# A minibinder for an Enterococcus restriction endonuclease subunit S

The target is restriction endonuclease subunit S from Enterococcus, possibly a single domain of it.

Target sequence: MMNSDFMDTLLDGVEVEWVPLNKVVKTVTAPTKVKKEIYREKGKIPIIDQGITFIAGYTDEDLEPVNEDDYIVFGDHSEHIKYVDFAFIQGADGLKILKSKFANTKYVYYAFVNFYQKELNYKRHWSSAKETLIPIPCPDNPEKSVLLQSFK

Starting binder, 92 residues: MSKMEKLAKKLLKLLMEAKQAQPKEFSILVEVAKEVLEIIEKRPEEKLPEKDKEAIIMMLIVIAVKIRQVGPEGGEKVIEVGKEIIEELESQ

Backbone model:
């Protein structure tokens, strides 16, 4: 009785708060940025930039990477959105590296990709993208939303 | 094949059909459904870790929200399959 009725209510009557992306994530600053002259086809550390190719190249240079963690990476000019769960070197300016504050990062990634409206014009897009509304179910009680909390 | 694997494959099939009719609306949801299936297939006979259950539930919510916004033909079946997956997760 209660489980079945609760599930029906959860999808139809569940309270979903639509929260701006910039309140769900925090920006991470890459310690090192490299230009394309550094990129190699092989190396110890992958390079992520704004391009459509998921991994733009590699490097063997002794450079401090963005630490291994779950990230959402947004290209401020390209509007490409990537999910990255490994240590990497930032390859270009205009990359927004995002980490979820409390929700599962992969969920936030899929929600962002699904609800973000691409502007497709020649400018920096983060000012608009950061306002993308993300659906957060059961936001008023952490105990009720324990399955929705981000864990590492 | 487990019941949850069968449900996840049915979810993917339904979303692939929706994508054929409205590719711009549903291309991302096919990828979401593939991720749900991948999580389940990694541990086909094990209780899923809580973080994996959380990820699946949130992905199913994204799918459900999108289905209700667009209102595609057959969308009720997608919602029903999503509810069945959640029931299986809670029964673990």
């Amino acid at each position: 009785m209660m489980n079945s009725d609760f599930m029906d209510t959860l999808l139809d009557g569940v309270e979903v708060e639509w929260v701006p992306l910039n309140k769900v994530v925090k920006t991470v600053t890459a310690p090192t940025k490299v230009k394309k002259e550094i990129y190699r086809e092989k190396g110890k550390i992958p390079i992520i930039d704004q391009g459509i190719t998921f991994i733009a190249g590699y490097t063997d240079e002794d450079l401090e990477p963005v630490n291994e963690d779950d990230y959402i990476v947004f290209g401020d000019h390209s509007e490409h959105i990537k999910y990255v769960d490994f240590a990497f070197i930032q390859g270009a300016d205009g990359l927004k590296i995002l980490k979820s504050k409390f929700a599962n990062t992969k969920y936030v990634y899929y929600a962002f990709v699904n609800f973000y409206q691409k502007e497709l014009n020649y400018k920096r897009h983060w000012s608009s993208a950061k306002e993308t509304l993300i659906p957060i179910p059961c936001p008023d009680n952490p105990e009720k939303s324990v399955l929705l909390q981000s864990f590492k | 094949m487990s019941k949850m694997e069968k449900l996840a494959k049915k979810l993917l099939k339904l979303l692939m059909e929706a994508k054929q009719a409205q590719p711009k609306e549903f291309s991302i949801l096919v990828e979401v459904a593939k991720e749900v299936l991948e999580i389940i297939e990694k541990r086909p006979e094990e209780k899923l870790p809580e973080k994996d259950k959380e990820a699946i539930i949130m992905m199913l919510i994204v799918i459900a929200v999108k289905i209700r916004q667009v209102g595609p033909e057959g969308g009720e079946k997608v919602i029903e399959v999503g509810k069945e997956i959640i029931e299986e997760l809670e029964s673990q």

All structures and binding effects described here are inferred by computation, not observed in experiments.

The binder's helix 3 lies across a largely hydrophobic surface, with M58, M59, I61, V62 and V65 covering the target's W18, Y107, Y110, A111, N114, F115 and P137. Helix 2 runs alongside, setting I28 against the target's V113 and N114 and pairing E35 with its K106. Helix 4 meets the target's N-terminal stretch. Each variant is built on, and compared with, the best design so far, called the template.

## The middle of helix 3

The predicted affinity conferred by V62L far exceeds that of the starting design. The binder's valine touches the target's Y107, A111 and N114, whereas leucine gives up N114 and adds Y110 and F115. Its extra reach probably fills this aromatic hollow better. Nearby, the binder's I28, M59 and K66 gain contacts too. This variant becomes the template.

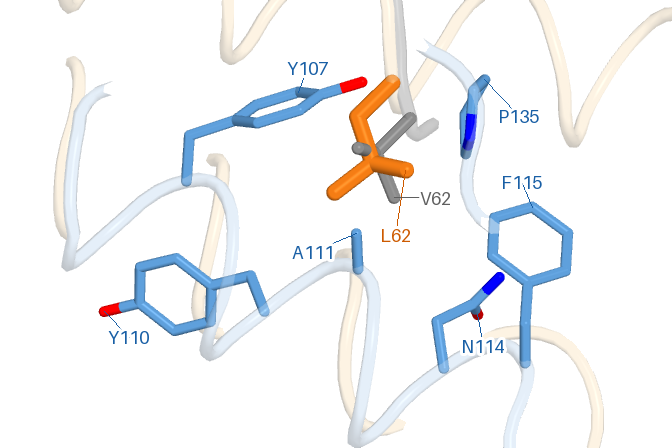
V62L among the target's Y107, Y110, A111 and F115, with the old side chain gray, the new one orange and target residues blue. Dashes in these pictures mark polar contacts in a single prediction; a bond that most other predictions lack is treated as absent in the text.

Put simply, M59L is predicted to make this binder stick less tightly. Methionine spans the target's K106, Y107 and Y110, but the shorter, branched leucine keeps only Y110, which likely leaves the neighboring surface uncovered. The template keeps M59.

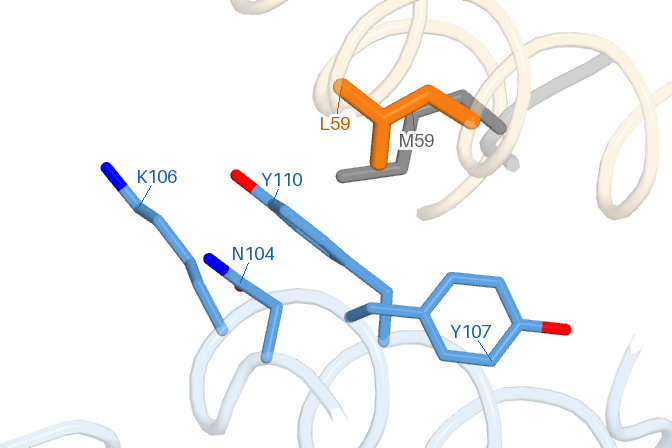
M59L beside the target's K106, Y107 and Y110.

As far as modelled binding goes, I61K is highly detrimental. Isoleucine rests against the target's L11 and P137, and lysine retains only P137. The binder's E54 and I57 also lose their hold on the target's S150, L147 and L148. A charge is probably costly in such nonpolar surroundings, and I61 stays.

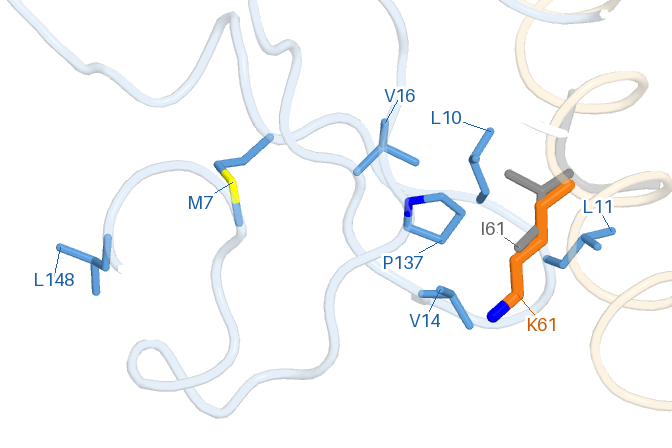
I61K with the target's L11, V16 and P137.

## Helices 3 and 4 along the N-terminal stretch

The K66N and I86F variant's predicted affinity drops sharply. At binder position 66, packing against the target's N114 gives way to a hydrogen bond with it. At 86, on helix 4, contact moves from the target's L10 to L11. Either edit could be responsible, and neither is kept.

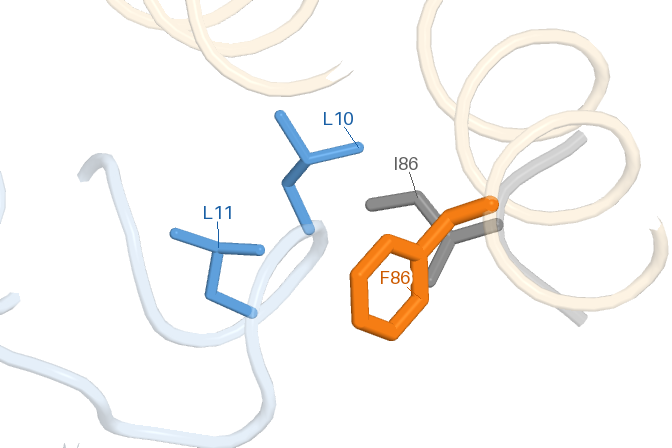
I86F next to the target's L10 and L11.

Computed affinity after I86R is essentially unchanged. Arginine replaces isoleucine's packing on the target's L10 with a hydrogen bond to that residue's backbone, perhaps an even trade. The binder's I57 loses the target's L148 here, so that contact appears dispensable. The template stays as it is.

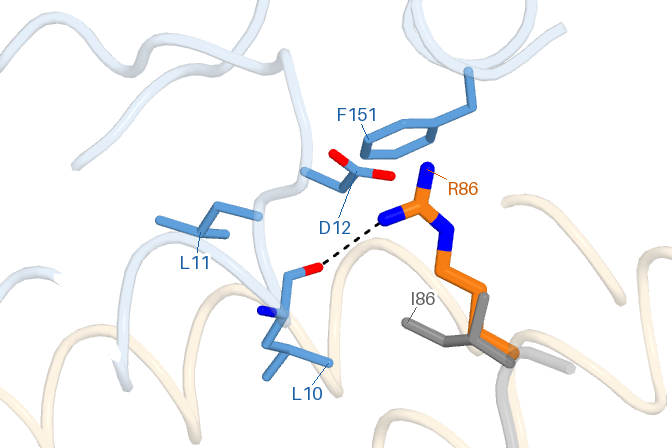
I86R near the target's L10, L11 and D12.

The affinity expected from A64M with R68M trails that of the template. The binder's small A64 sits against the target's L10, which methionine only grazes. R68 brushes the target's M7, while M68 finds no lasting partner. Larger or more hydrophobic side chains do not automatically make more contact, and both edits are dropped.

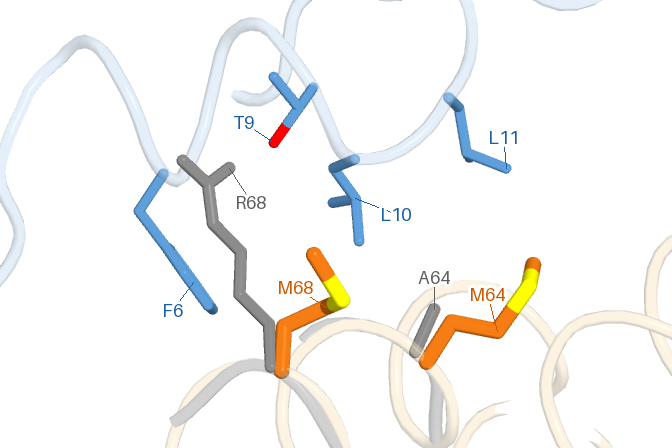
A64M and R68M near the target's F6, T9, L10 and L11, with the old binder laid onto the new pose.

I61L leaves the binder sticking much less tightly in the prediction. Leucine keeps the target's P137 but exchanges L11 for V16, and the binder's M59 loses the target's Y107. Leucine is as large and as nonpolar as isoleucine, so shape seems to matter here as well as the absence of charge. I61 remains.

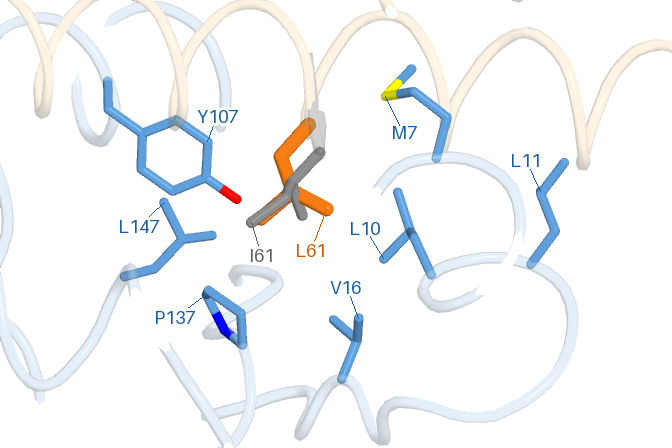
I61L among the target's L11, V16, Y107 and P137.

## Helix 2 near the target's N114

For predicted binding, I28V is roughly neutral. The smaller valine still lies on the target's V113 and N114 but no longer reaches Y110, while the binder's Q69 picks up the target's W18. Position 28 appears to tolerate a little trimming, though the edit is not adopted.

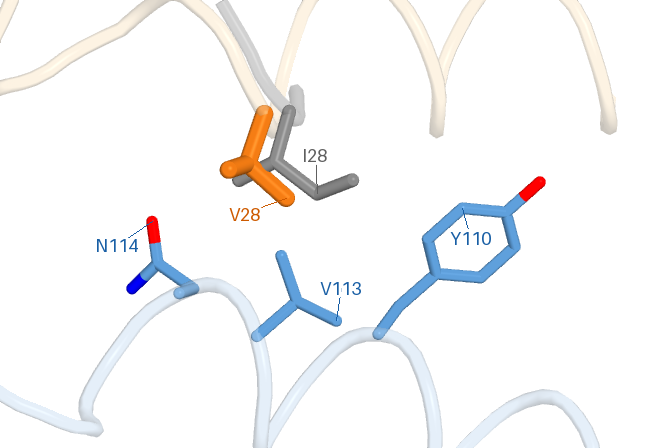
I28V facing the target's Y110, V113 and N114.

The E25T variant's modelled affinity decreases. The binder's glutamate only skims the target's N114, and threonine makes no persistent contact. Elsewhere, the binder's M58 slips off the target's P137, which may contribute. E25 is retained.

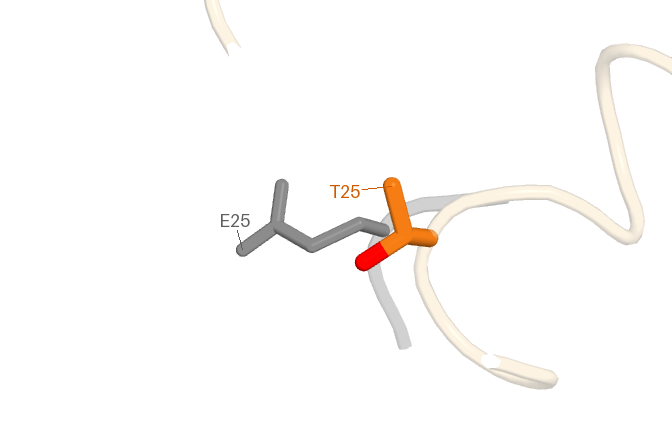
E25T, with no target residue close enough to draw.

Predicted affinity after E25Q is also reduced. Glutamine brushes the target's N114 just as glutamate does, so the local contacts do not explain the result. Both replacements remove a negative charge, which may be the common cause. The template is unchanged.

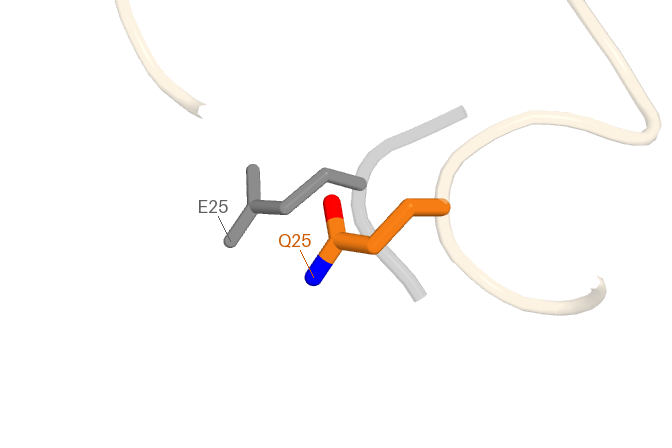
E25Q, shown without target residues because none lies near enough.

## The flanks of the interface

The computed affinity with R68A falls short of the template's. Where arginine hardly meets the target's M7, alanine lies against F6 and M7 and forms a backbone hydrogen bond with N3. The binder's K83 also gains the target's L10. These added contacts leave the decline unexplained, and R68 stays.

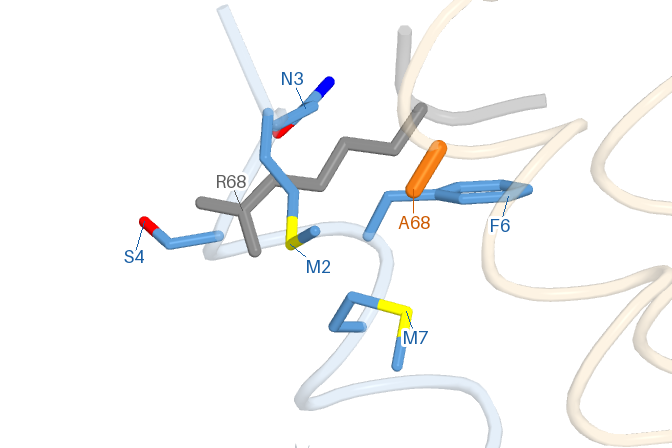
R68A beside the target's N3, F6 and M7.

Together, K53D and I79K are expected to make the binder hold on far less tightly. The binder's K53 leans on the target's L147, a contact aspartate does not maintain. Its I79 packs against the target's L10, while lysine only brushes L11 and D12. The pose shifts, and the binder's E54 loses its hydrogen bond to the target's S150. With nonpolar contact lost at both sites, neither edit can be singled out, and neither is kept.

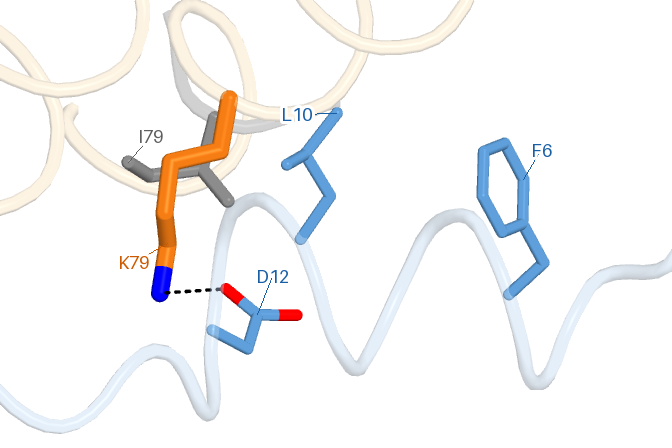
I79K near the target's F6, L10 and D12.

In terms of predicted binding, E35K is very detrimental. The helix 2 glutamate forms a salt bridge with the target's K106 and lies against Y110. Lysine loses Y110 and brings a positive charge up to K106, so attraction presumably turns into repulsion. The E54 hydrogen bond to the target's S150 disappears as well. E35 is retained.

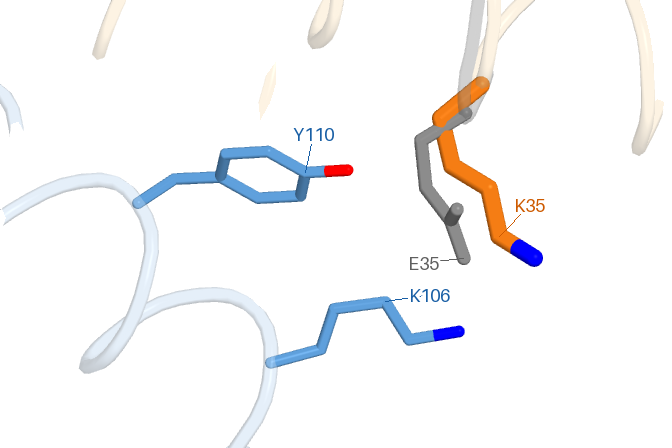
E35K opposite the target's K106 and Y110.

The I79M variant's computed affinity is more or less maintained. Methionine keeps isoleucine's contact with the target's L10 and extends to F6. The added reach brings no clear benefit, and the template keeps I79.

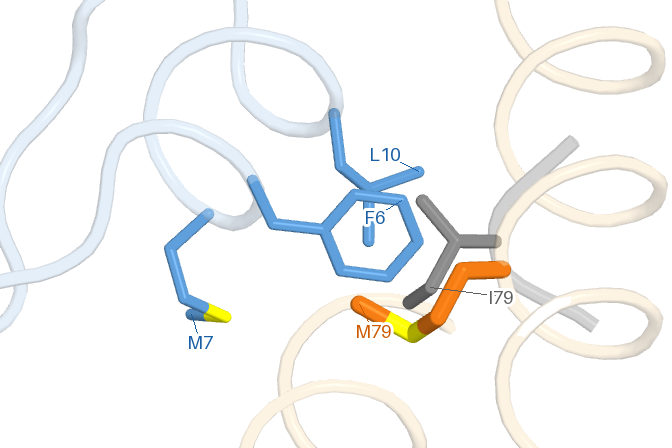
I79M alongside the target's F6, M7 and L10.

## The face around the target's K106 and Y107

Predicted affinity after A55F with M59L is improved. The binder's A55 scarcely reaches the target's N104, but phenylalanine lies across N104, K106 and Y107. L59 again touches only the target's Y110, and the binder's E35 gains a hydrogen bond to that tyrosine.

M59L alone is unfavorable on the same template, so the gain most likely comes from F55, whose ring covers the residues that leucine leaves open. Whether F55 would do better still beside M59 is untested. Both edits are carried into the new template.

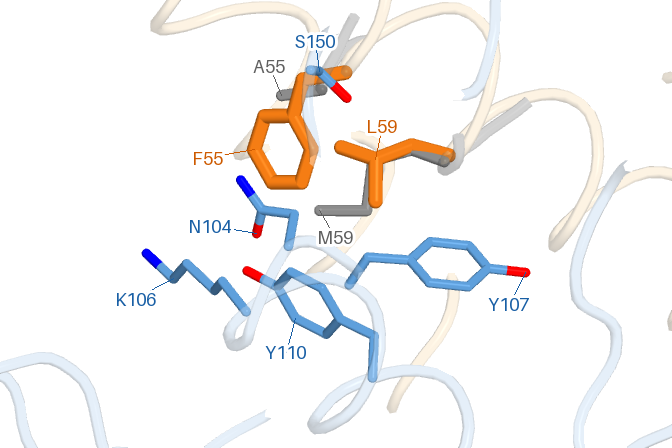
A55F and M59L against the target's N104, K106, Y107 and Y110.

The modelled affinity conferred by F55D with L62V lags far behind the template's. Aspartate trades the ring's broad packing for a salt bridge with the target's K106. Valine keeps the target's Y107 and Y110 and touches N114, but loses A111, F115 and P135. The pose shifts, and the binder's I28, E35 and M58 each lose packing. The salt bridge apparently cannot offset these combined losses, so F55 and L62 stay.

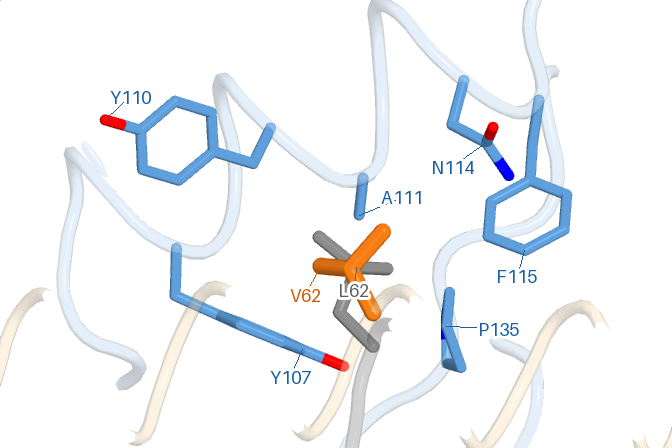
L62V with the target's Y107, Y110, A111, F115 and P135.

## Helix 4 and the rim of the central patch

With I79V, the binder is predicted to stick about as before. Valine loses steady contact with the target's L10, the pose shifts, and the binder's M58 leaves the target's F151. Since both methionine and valine are tolerated, packing at 79 probably contributes little. The edit is not taken up.

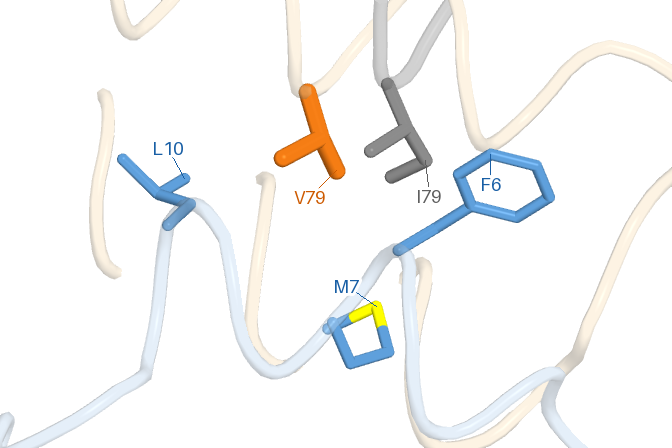
I79V near the target's F6, M7 and L10.

Where computed binding is concerned, E35W with I61Y is strongly detrimental. Tryptophan packs on the target's K106, Y107 and Y110 but forfeits glutamate's salt bridge and hydrogen bond. Tyrosine leaves the target's P137 for L11, V16 and P135. The pose moves, costing the binder's F55, I57 and M58 some packing. Other edits at each position are unfavorable alone, so both may contribute. Neither is kept.

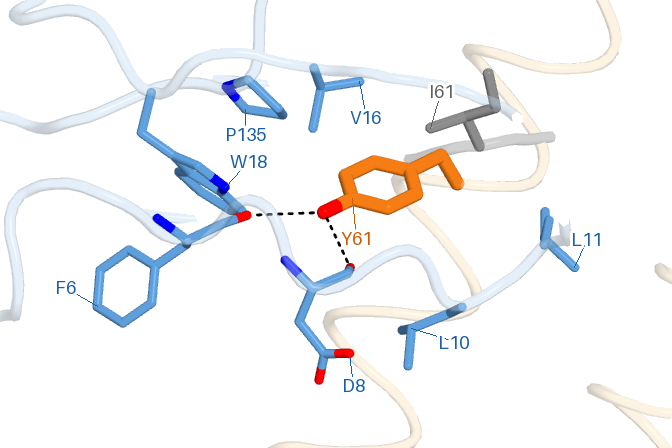
I61Y among the target's L11, V16, W18 and P135.

## The final design

The best design overall carries A55F, M59L and V62L. It is predicted to bind far better than the starting design, with a confidently modelled interface.

Final sequence: MSKMEKLAKKLLKLLMEAKQAQPKEFSILVEVAKEVLEIIEKRPEEKLPEKDKEFIIMLLILIAVKIRQVGPEGGEKVIEVGKEIIEELESQ

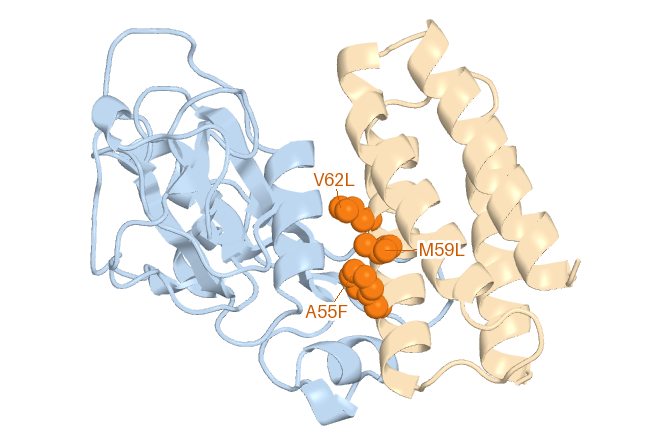
The whole final complex, with the target pale blue, the binder pale orange and side chains that differ from the start as orange spheres.

## What this target wants

The predictions favor a helix 3 with closely fitting hydrophobic side chains. Leucine at binder position 62 fills the space among the target's Y107, Y110, A111 and F115. Phenylalanine at 55 covers the target's N104, K106 and Y107, and without it methionine is preferred to leucine at 59. Isoleucine at 61, against the target's P137, outperforms even leucine. I57, M58 and V65 complete this face in the model, though no variant tests them.

On helix 2, the predictions favor glutamate at 35 to pair with the target's K106. They also prefer to keep E25 and, on helix 3, R68, for reasons the contacts leave unclear. Positions 28, 79 and 86 accept some substitutions with little predicted effect.

The changes to avoid, by these predictions, are a positive charge facing the target's K106, a charged or differently shaped side chain at 61, and giving up the packing at 55 and 62. New contacts alone are a poor guide, as several variants gain them and still lose predicted affinity.